Engineer: The target is Condensin complex subunit 1 C-terminal domain-containing protein.

Target sequence: MAWLVDHVFAVREAATNNLKKLTQKFGKIWAQNTIIPKVLAMSSNPNYLHRMTTLFCVNVLHDVCGKDITTKIMLPTVLRMGSDAVANVRFNVAKTLQKIGPTLDYKQVDLSRPPLHTEVKPVLDRLSRDQDIDVKYFAQEALVVLCLN

Starting minibinder: GKEALIRRAIELAKRLVDAIFGLADLGNPEDNPTIARRVEELLRLAFDLYPVANAIYGSPDYREAEANLRALAREVERQIREYEAYAEEKRRS

Here is the predicted structure of the unmutated complex.
Amino acid sequence: MAWLVDHVFAVREAATNNLKKLTQKFGKIWAQNTIIPKVLAMSSNPNYLHRMTTLFCVNVLHDVCGKDITTKIMLPTVLRMGSDAVANVRFNVAKTLQKIGPTLDYKQVDLSRPPLHTEVKPVLDRLSRDQDIDVKYFAQEALVVLCLN
Amino acid sequence: GKEALIRRAIELAKRLVDAIFGLADLGNPEDNPTIARRVEELLRLAFDLYPVANAIYGSPDYREAEANLRALAREVERQIREYEAYAEEKRRS
């Protein structure tokens, strides 16, 4: 049982973990123009496992793509996925927001809308009161780690 | 059984990743549309393997998931043959 679960995750990881290396080789302009649109399009797939693949890809791409691509291109999709009907997707949104938070762009000159406080915190606050126990747990952890509590 | 099918999915994913990096060694997708298209298709197939492996693991009756894996495997084999033919053509050039 546990061996089979680990091997299912290995299938996912073979695809997603090498995406960072590929982006390092081809450059973030290639990723922005080619792979990121396809990754983000999976967020609307009727199969929730494809929607979760969007989040796993964001987790491995955010640092190599940098703050502008992460904040302006990937973050809006991650935030919308916080309303997903499937709890597994919603708690993975919380985990992704925690992971990408350090990469997000802070525009202190435009202080009225810093992304962690104006866009991320409201989503995590709602998820911290979710009916699902795992969603609540990971959202509360993300708020603590990101200092948004 | 489930174990053999999930191992097959892992092997297919590894072969896809090897092909992707093999294509990346042959040229740059910014100025080679064949490399760009083939990398994108191989990545799509790699992403498609995870839900099928998950369905095999999580279903008491996994006959449909097994059929889906067989269909994916045929497409993976076709794409890898096309990559190998392309790589051979580049070696002769």

Analyst: All structures and binding effects here are predicted by computation, and none is measured.

Engineer: Does Ala13Lys in the binder enhance binding to the target?

Analyst: No, it sharply reduces predicted binding. Ala13, on the binder's first helix, only grazes target Val11 and Ala14, and with lysine no reliable complex emerges. A long, charged side chain probably fits poorly against that nonpolar patch. The starting design remains the baseline.

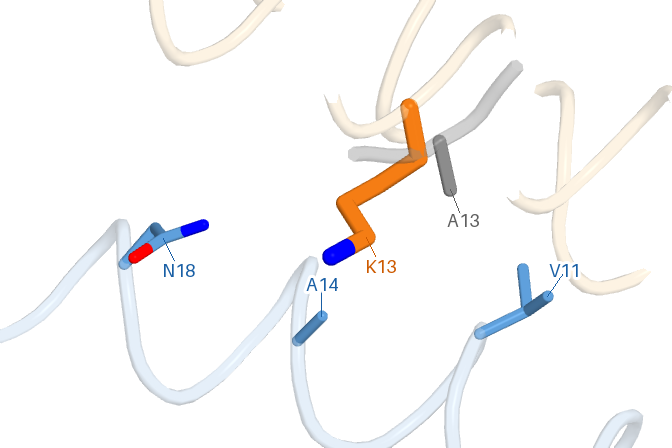
Ala13Lys beside target Val11, Ala14 and Asn18, with the old side chain gray, the new one orange and target residues blue. Each close-up shows one of several predicted models, with close polar atoms joined by dashes; the text counts only contacts that most of the models share.

Engineer: Do Glu3Asp and Glu40Asp together reduce affinity?

Analyst: Yes, predicted affinity drops, so neither is kept. Binder Glu3, on the first helix, rests against target Trp3 and Leu4. Binder Glu40, on the second, touches target Thr34 and forms a salt bridge with Lys38. The shorter aspartate might reach that lysine less well, but this candidate's placement is uncertain, and either replacement could be responsible.

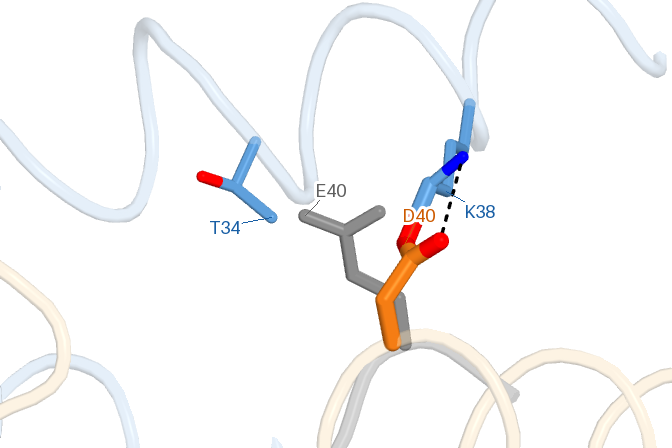
Glu40Asp beside target Thr34 and Lys38.

Engineer: Is Ala13Ile with Glu40Lys a stronger binder than the baseline, or a weaker one?

Analyst: A much weaker one in the prediction, with no dependable binding arrangement. Isoleucine may crowd target Val11 and Ala14, while lysine puts a positive charge where the binder had a partner for target Lys38. Their effects cannot be separated, and both are dropped.

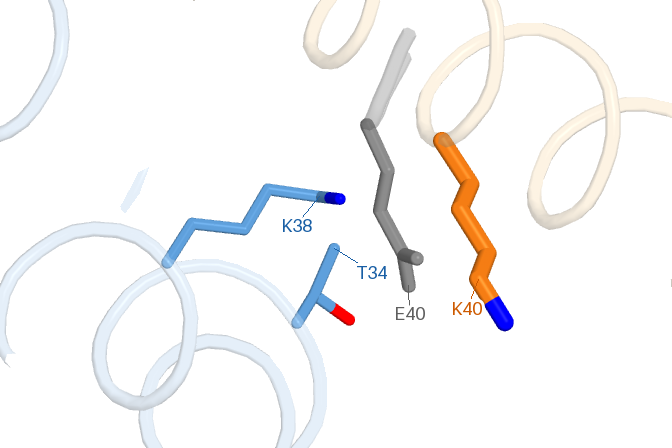
Glu40Lys beside target Thr34 and Lys38.

Engineer: Does binding rise after Phe47Ile?

Analyst: No, it is predicted to fall steeply. Phe47, on the binder's second helix, nestles among target Ala15, Leu19, Met42, Thr53 and Cys57. The isoleucine candidate cannot be placed with confidence. A smaller, branched side chain probably fails to fill this largely hydrophobic pocket, and phenylalanine stays.

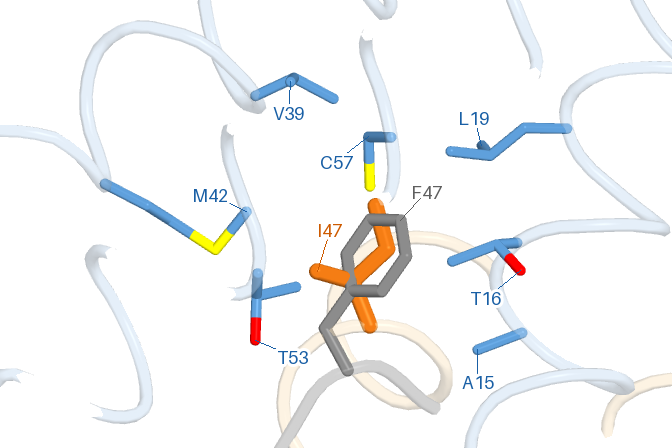
Phe47Ile among target Ala15, Leu19, Met42, Thr53 and Cys57.

Engineer: Evaluate Ile10Lys with Pro29Lys: better binder, worse or equivalent?

Analyst: Far worse, as modelled, so the baseline stands. Binder Ile10, on the first helix, meets target His7 and Val11, and the binder's loop residue Pro29 lies against target Phe26 and Trp30. Either site might resist a flexible, positive side chain, but there is no trustworthy structure to inspect.

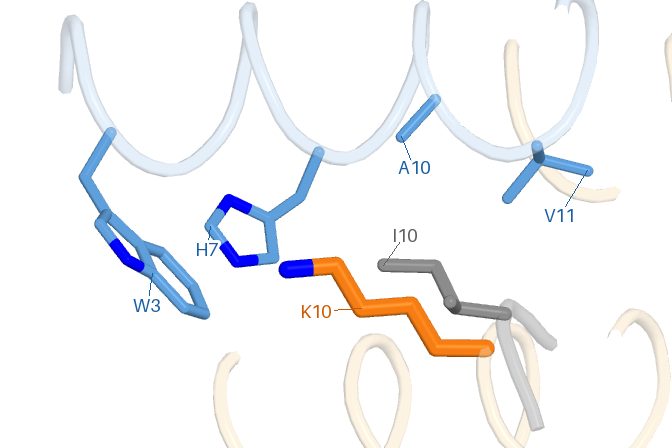
Ile10Lys overlaid on the baseline's pose, near target Trp3, His7, Ala10 and Val11.

Engineer: If the Ile10Glu candidate were built, would it beat the baseline?

Analyst: Most likely, and by a wide predicted margin. Where isoleucine touched target His7 and Val11, glutamate touches His7 and Ala10 and hydrogen-bonds to the histidine. Binder Arg7 also gains a hydrogen bond to target His7, while binder Ala13 and Val17 settle against target Val11 and Ala14, respectively. Contacts with target Trp3 are lost. Polar pairing and altered helix packing may both help in this setting. Ile10Glu enters the baseline.

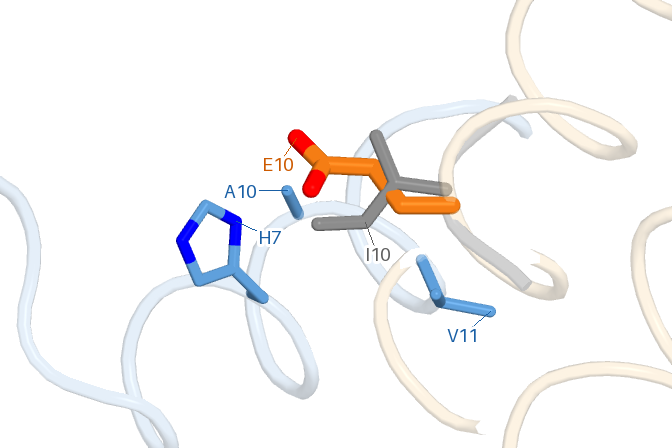
Ile10Glu beside target His7, Ala10 and Val11.

Engineer: Does Pro29Trp with Tyr57Glu enhance binding?

Analyst: No, computed binding is greatly reduced, with no clear pose, and both are discarded. Tryptophan may be too bulky where binder Pro29 meets target Phe26 and Trp30. The other replacement removes a second-helix aromatic ring from target Leu4, Val5 and Val8. This pair alone cannot tell us which matters.

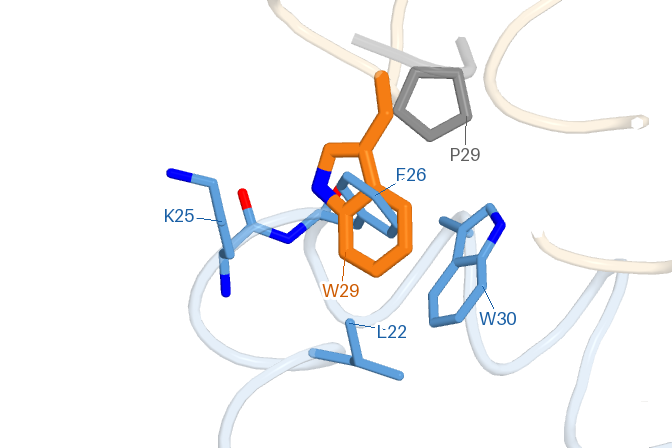
Pro29Trp overlaid on the baseline's pose, near target Leu22, Lys25, Phe26 and Trp30.

Engineer: Does Pro51Ile reduce affinity?

Analyst: Yes, modelled affinity is lower. Pro51, on the binder's second helix, touches target His50, and isoleucine reaches Leu49 too. Binder Ala46 gains target Ala15, but binder Tyr50 loses target Leu49 and binder Leu43 loses target Ile35. The branched side chain may disturb more useful packing than it adds. The baseline is unchanged.

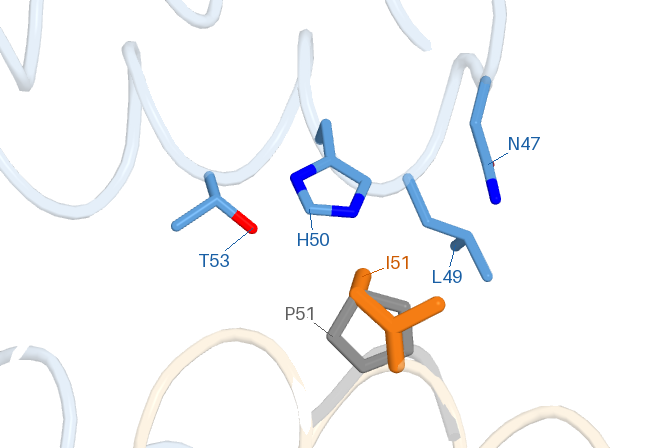
Pro51Ile beside target Asn47, Leu49, His50 and Thr53.

Engineer: Which better describes Ile6Leu with Val39Leu: stronger than the baseline, or weaker?

Analyst: Much stronger, by prediction, and both carry forward. On the binder's first helix, Leu6 keeps target Leu4 and His7 but gives up Val8. On the second, Leu39 trades target Phe26 for Leu22 and Trp30. Among other shifts, binder Tyr50 gains target Phe56, and binder Arg7 loses its hydrogen bond. Leucine's longer reach than valine may suit that hydrophobic patch, though the credit belongs to the pair.

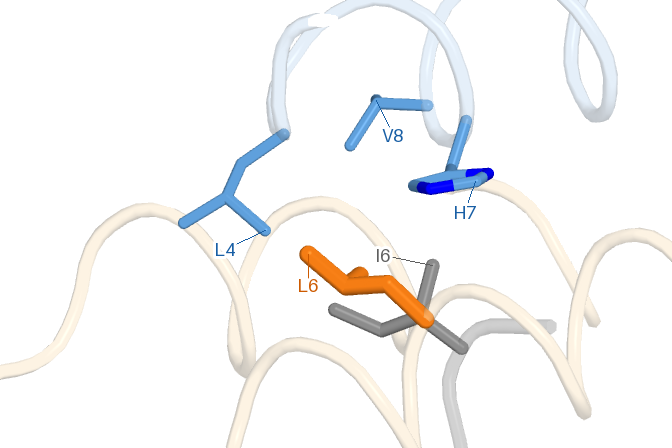
Ile6Leu beside target Leu4, His7 and Val8.

Engineer: Does binding rise after Pro51Phe and Asn54Ala?

Analyst: Yes, predicted binding rises, and both join the baseline. Binder Phe51 retains target Leu49 and His50 and adds Thr53. One turn along, binder Ala54 only brushes target Leu49, which asparagine leaned on. A flat ring may cover this surface better than proline or isoleucine, perhaps with alanine making room, but neither replacement is seen alone.

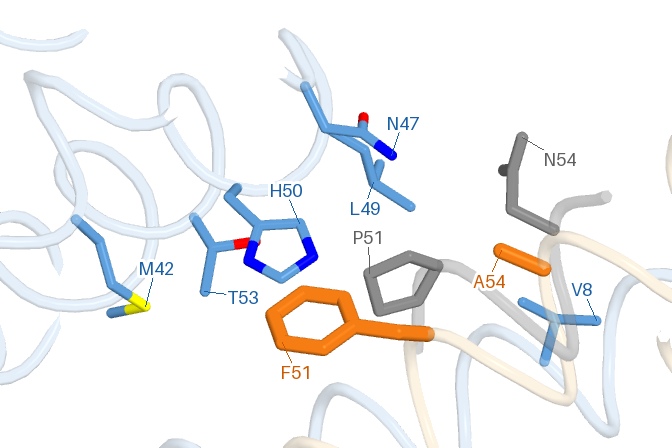
Pro51Phe and Asn54Ala near target Val8, Leu49, His50 and Thr53.

Engineer: How does Glu3Ser with Glu10Thr rate: better, worse or equivalent?

Analyst: About equivalent in predicted binding, so neither is adopted. Binder Ser3 nearly loses the contact glutamate made with target Leu4. Binder Thr10 gives up target Ala10 but still hydrogen-bonds to His7. This suggests that neither position needs a negative charge here.

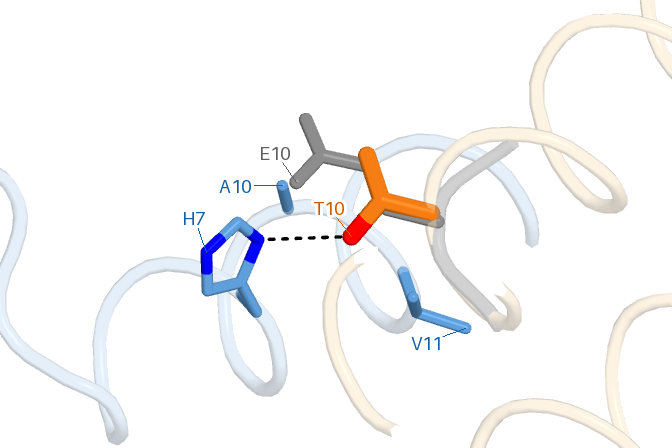
Glu10Thr beside target His7, Ala10 and Val11.

Engineer: Would a candidate with Tyr57Glu alone beat the baseline?

Analyst: Probably not; they are predicted to be about even, and tyrosine stays. Glutamate keeps the contacts with target Leu4, Val5 and Val8, presumably through its methylene groups, and binder Lys2 now reaches target Leu4. This points to Pro29Trp as the cause of the earlier pair's loss, although the baseline has since changed.

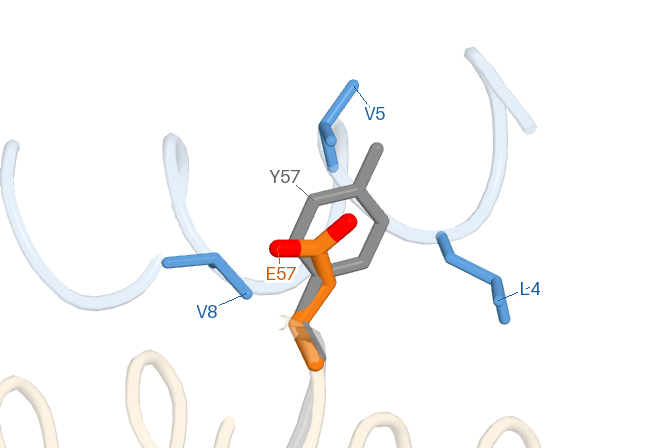
Tyr57Glu beside target Leu4, Val5 and Val8.

Engineer: Do Glu30Ala and Phe51Met enhance binding?

Analyst: No, predicted binding weakens greatly, and neither is retained. In the binder's loop, Glu30 lies against target Trp30, whereas alanine makes no lasting contact. Binder Met51 keeps target His50 and gains Met42, but loses Leu49 and Thr53. Binder Tyr50 also loses target Leu49, as with Pro51Ile. The missing loop contact, the missing ring or both could explain the drop.

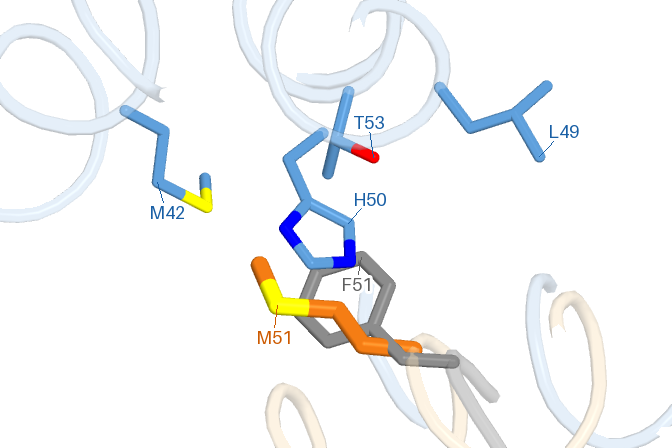
Phe51Met beside target Met42, Leu49, His50 and Thr53.

Engineer: Does Ala46Met reduce affinity?

Analyst: No, it leaves computed affinity about as it is. Ala46, on the binder's second helix, touches target Ala15, and methionine extends to Ala14 as well. Other contacts come and go: binder Leu49 gains target Val11, for example, while binder Phe47 loses target Thr16. The gains and losses may cancel, and alanine remains.

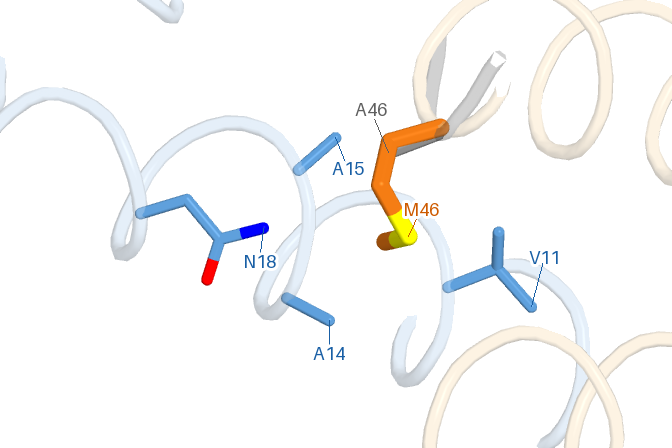
Ala46Met beside target Val11, Ala14, Ala15 and Asn18.

Engineer: Is Glu3Asp with Glu10Ile stronger or weaker than the baseline?

Analyst: Neither; it is expected to bind about equally, so the baseline holds. Binder Asp3 still touches target Leu4. Binder Ile10 lies against target His7 and Ala10 without the hydrogen bond. That bond therefore seems dispensable here, despite the large earlier gain from Ile10Glu. The contacts do not explain the difference.

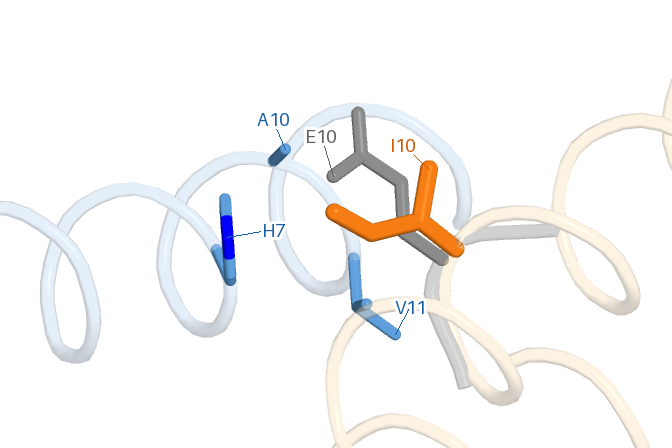
Glu10Ile beside target His7, Ala10 and Val11.

Engineer: Which candidate is best overall?

Analyst: The one combining Ile6Leu, Ile10Glu, Val39Leu, Pro51Phe and Asn54Ala. It is predicted to bind far better than the starting design, with a confidently modelled interface.

Its sequence: GKEALLRRAEELAKRLVDAIFGLADLGNPEDNPTIARRLEELLRLAFDLYFVAAAIYGSPDYREAEANLRALAREVERQIREYEAYAEEKRRS

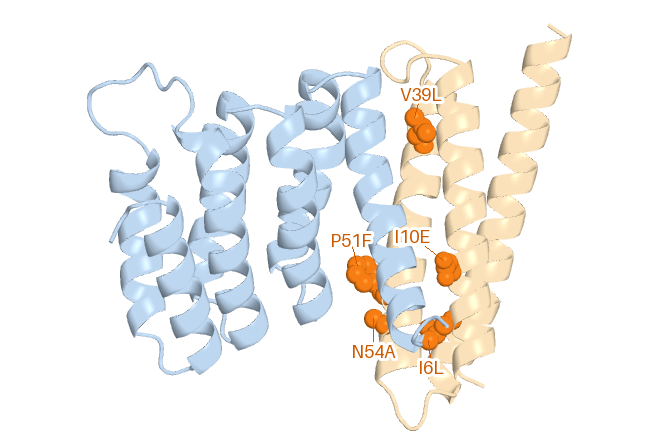
The whole final complex, with the target pale blue, the binder pale orange and side chains that differ from the start as orange spheres.

Engineer: What does this target want from a binder?

Analyst: The predictions favor a largely hydrophobic face across two helices. On the binder, that means aromatic Phe47 in the pocket around target Leu19 and Cys57, leucines at 6 and 39 together, and Phe51, paired with a small Ala54, over target Leu49, His50 and Thr53. Opposite target His7, glutamate is the best-supported choice at binder position 10, though threonine and isoleucine match it in later paired replacements.

They also favor keeping binder Ala13 small, Pro29 and Glu30 against target Trp30, and binder Glu40 paired with target Lys38, although the evidence at 29, 30 and 40 comes only from combined replacements. Binder positions 3, 46 and 57 appear more tolerant. The clearest things to avoid are lysine at 13 and isoleucine at 47 or 51; bulky or positive residues at 29, and a shortened or charge-reversed side chain at 40, also look risky.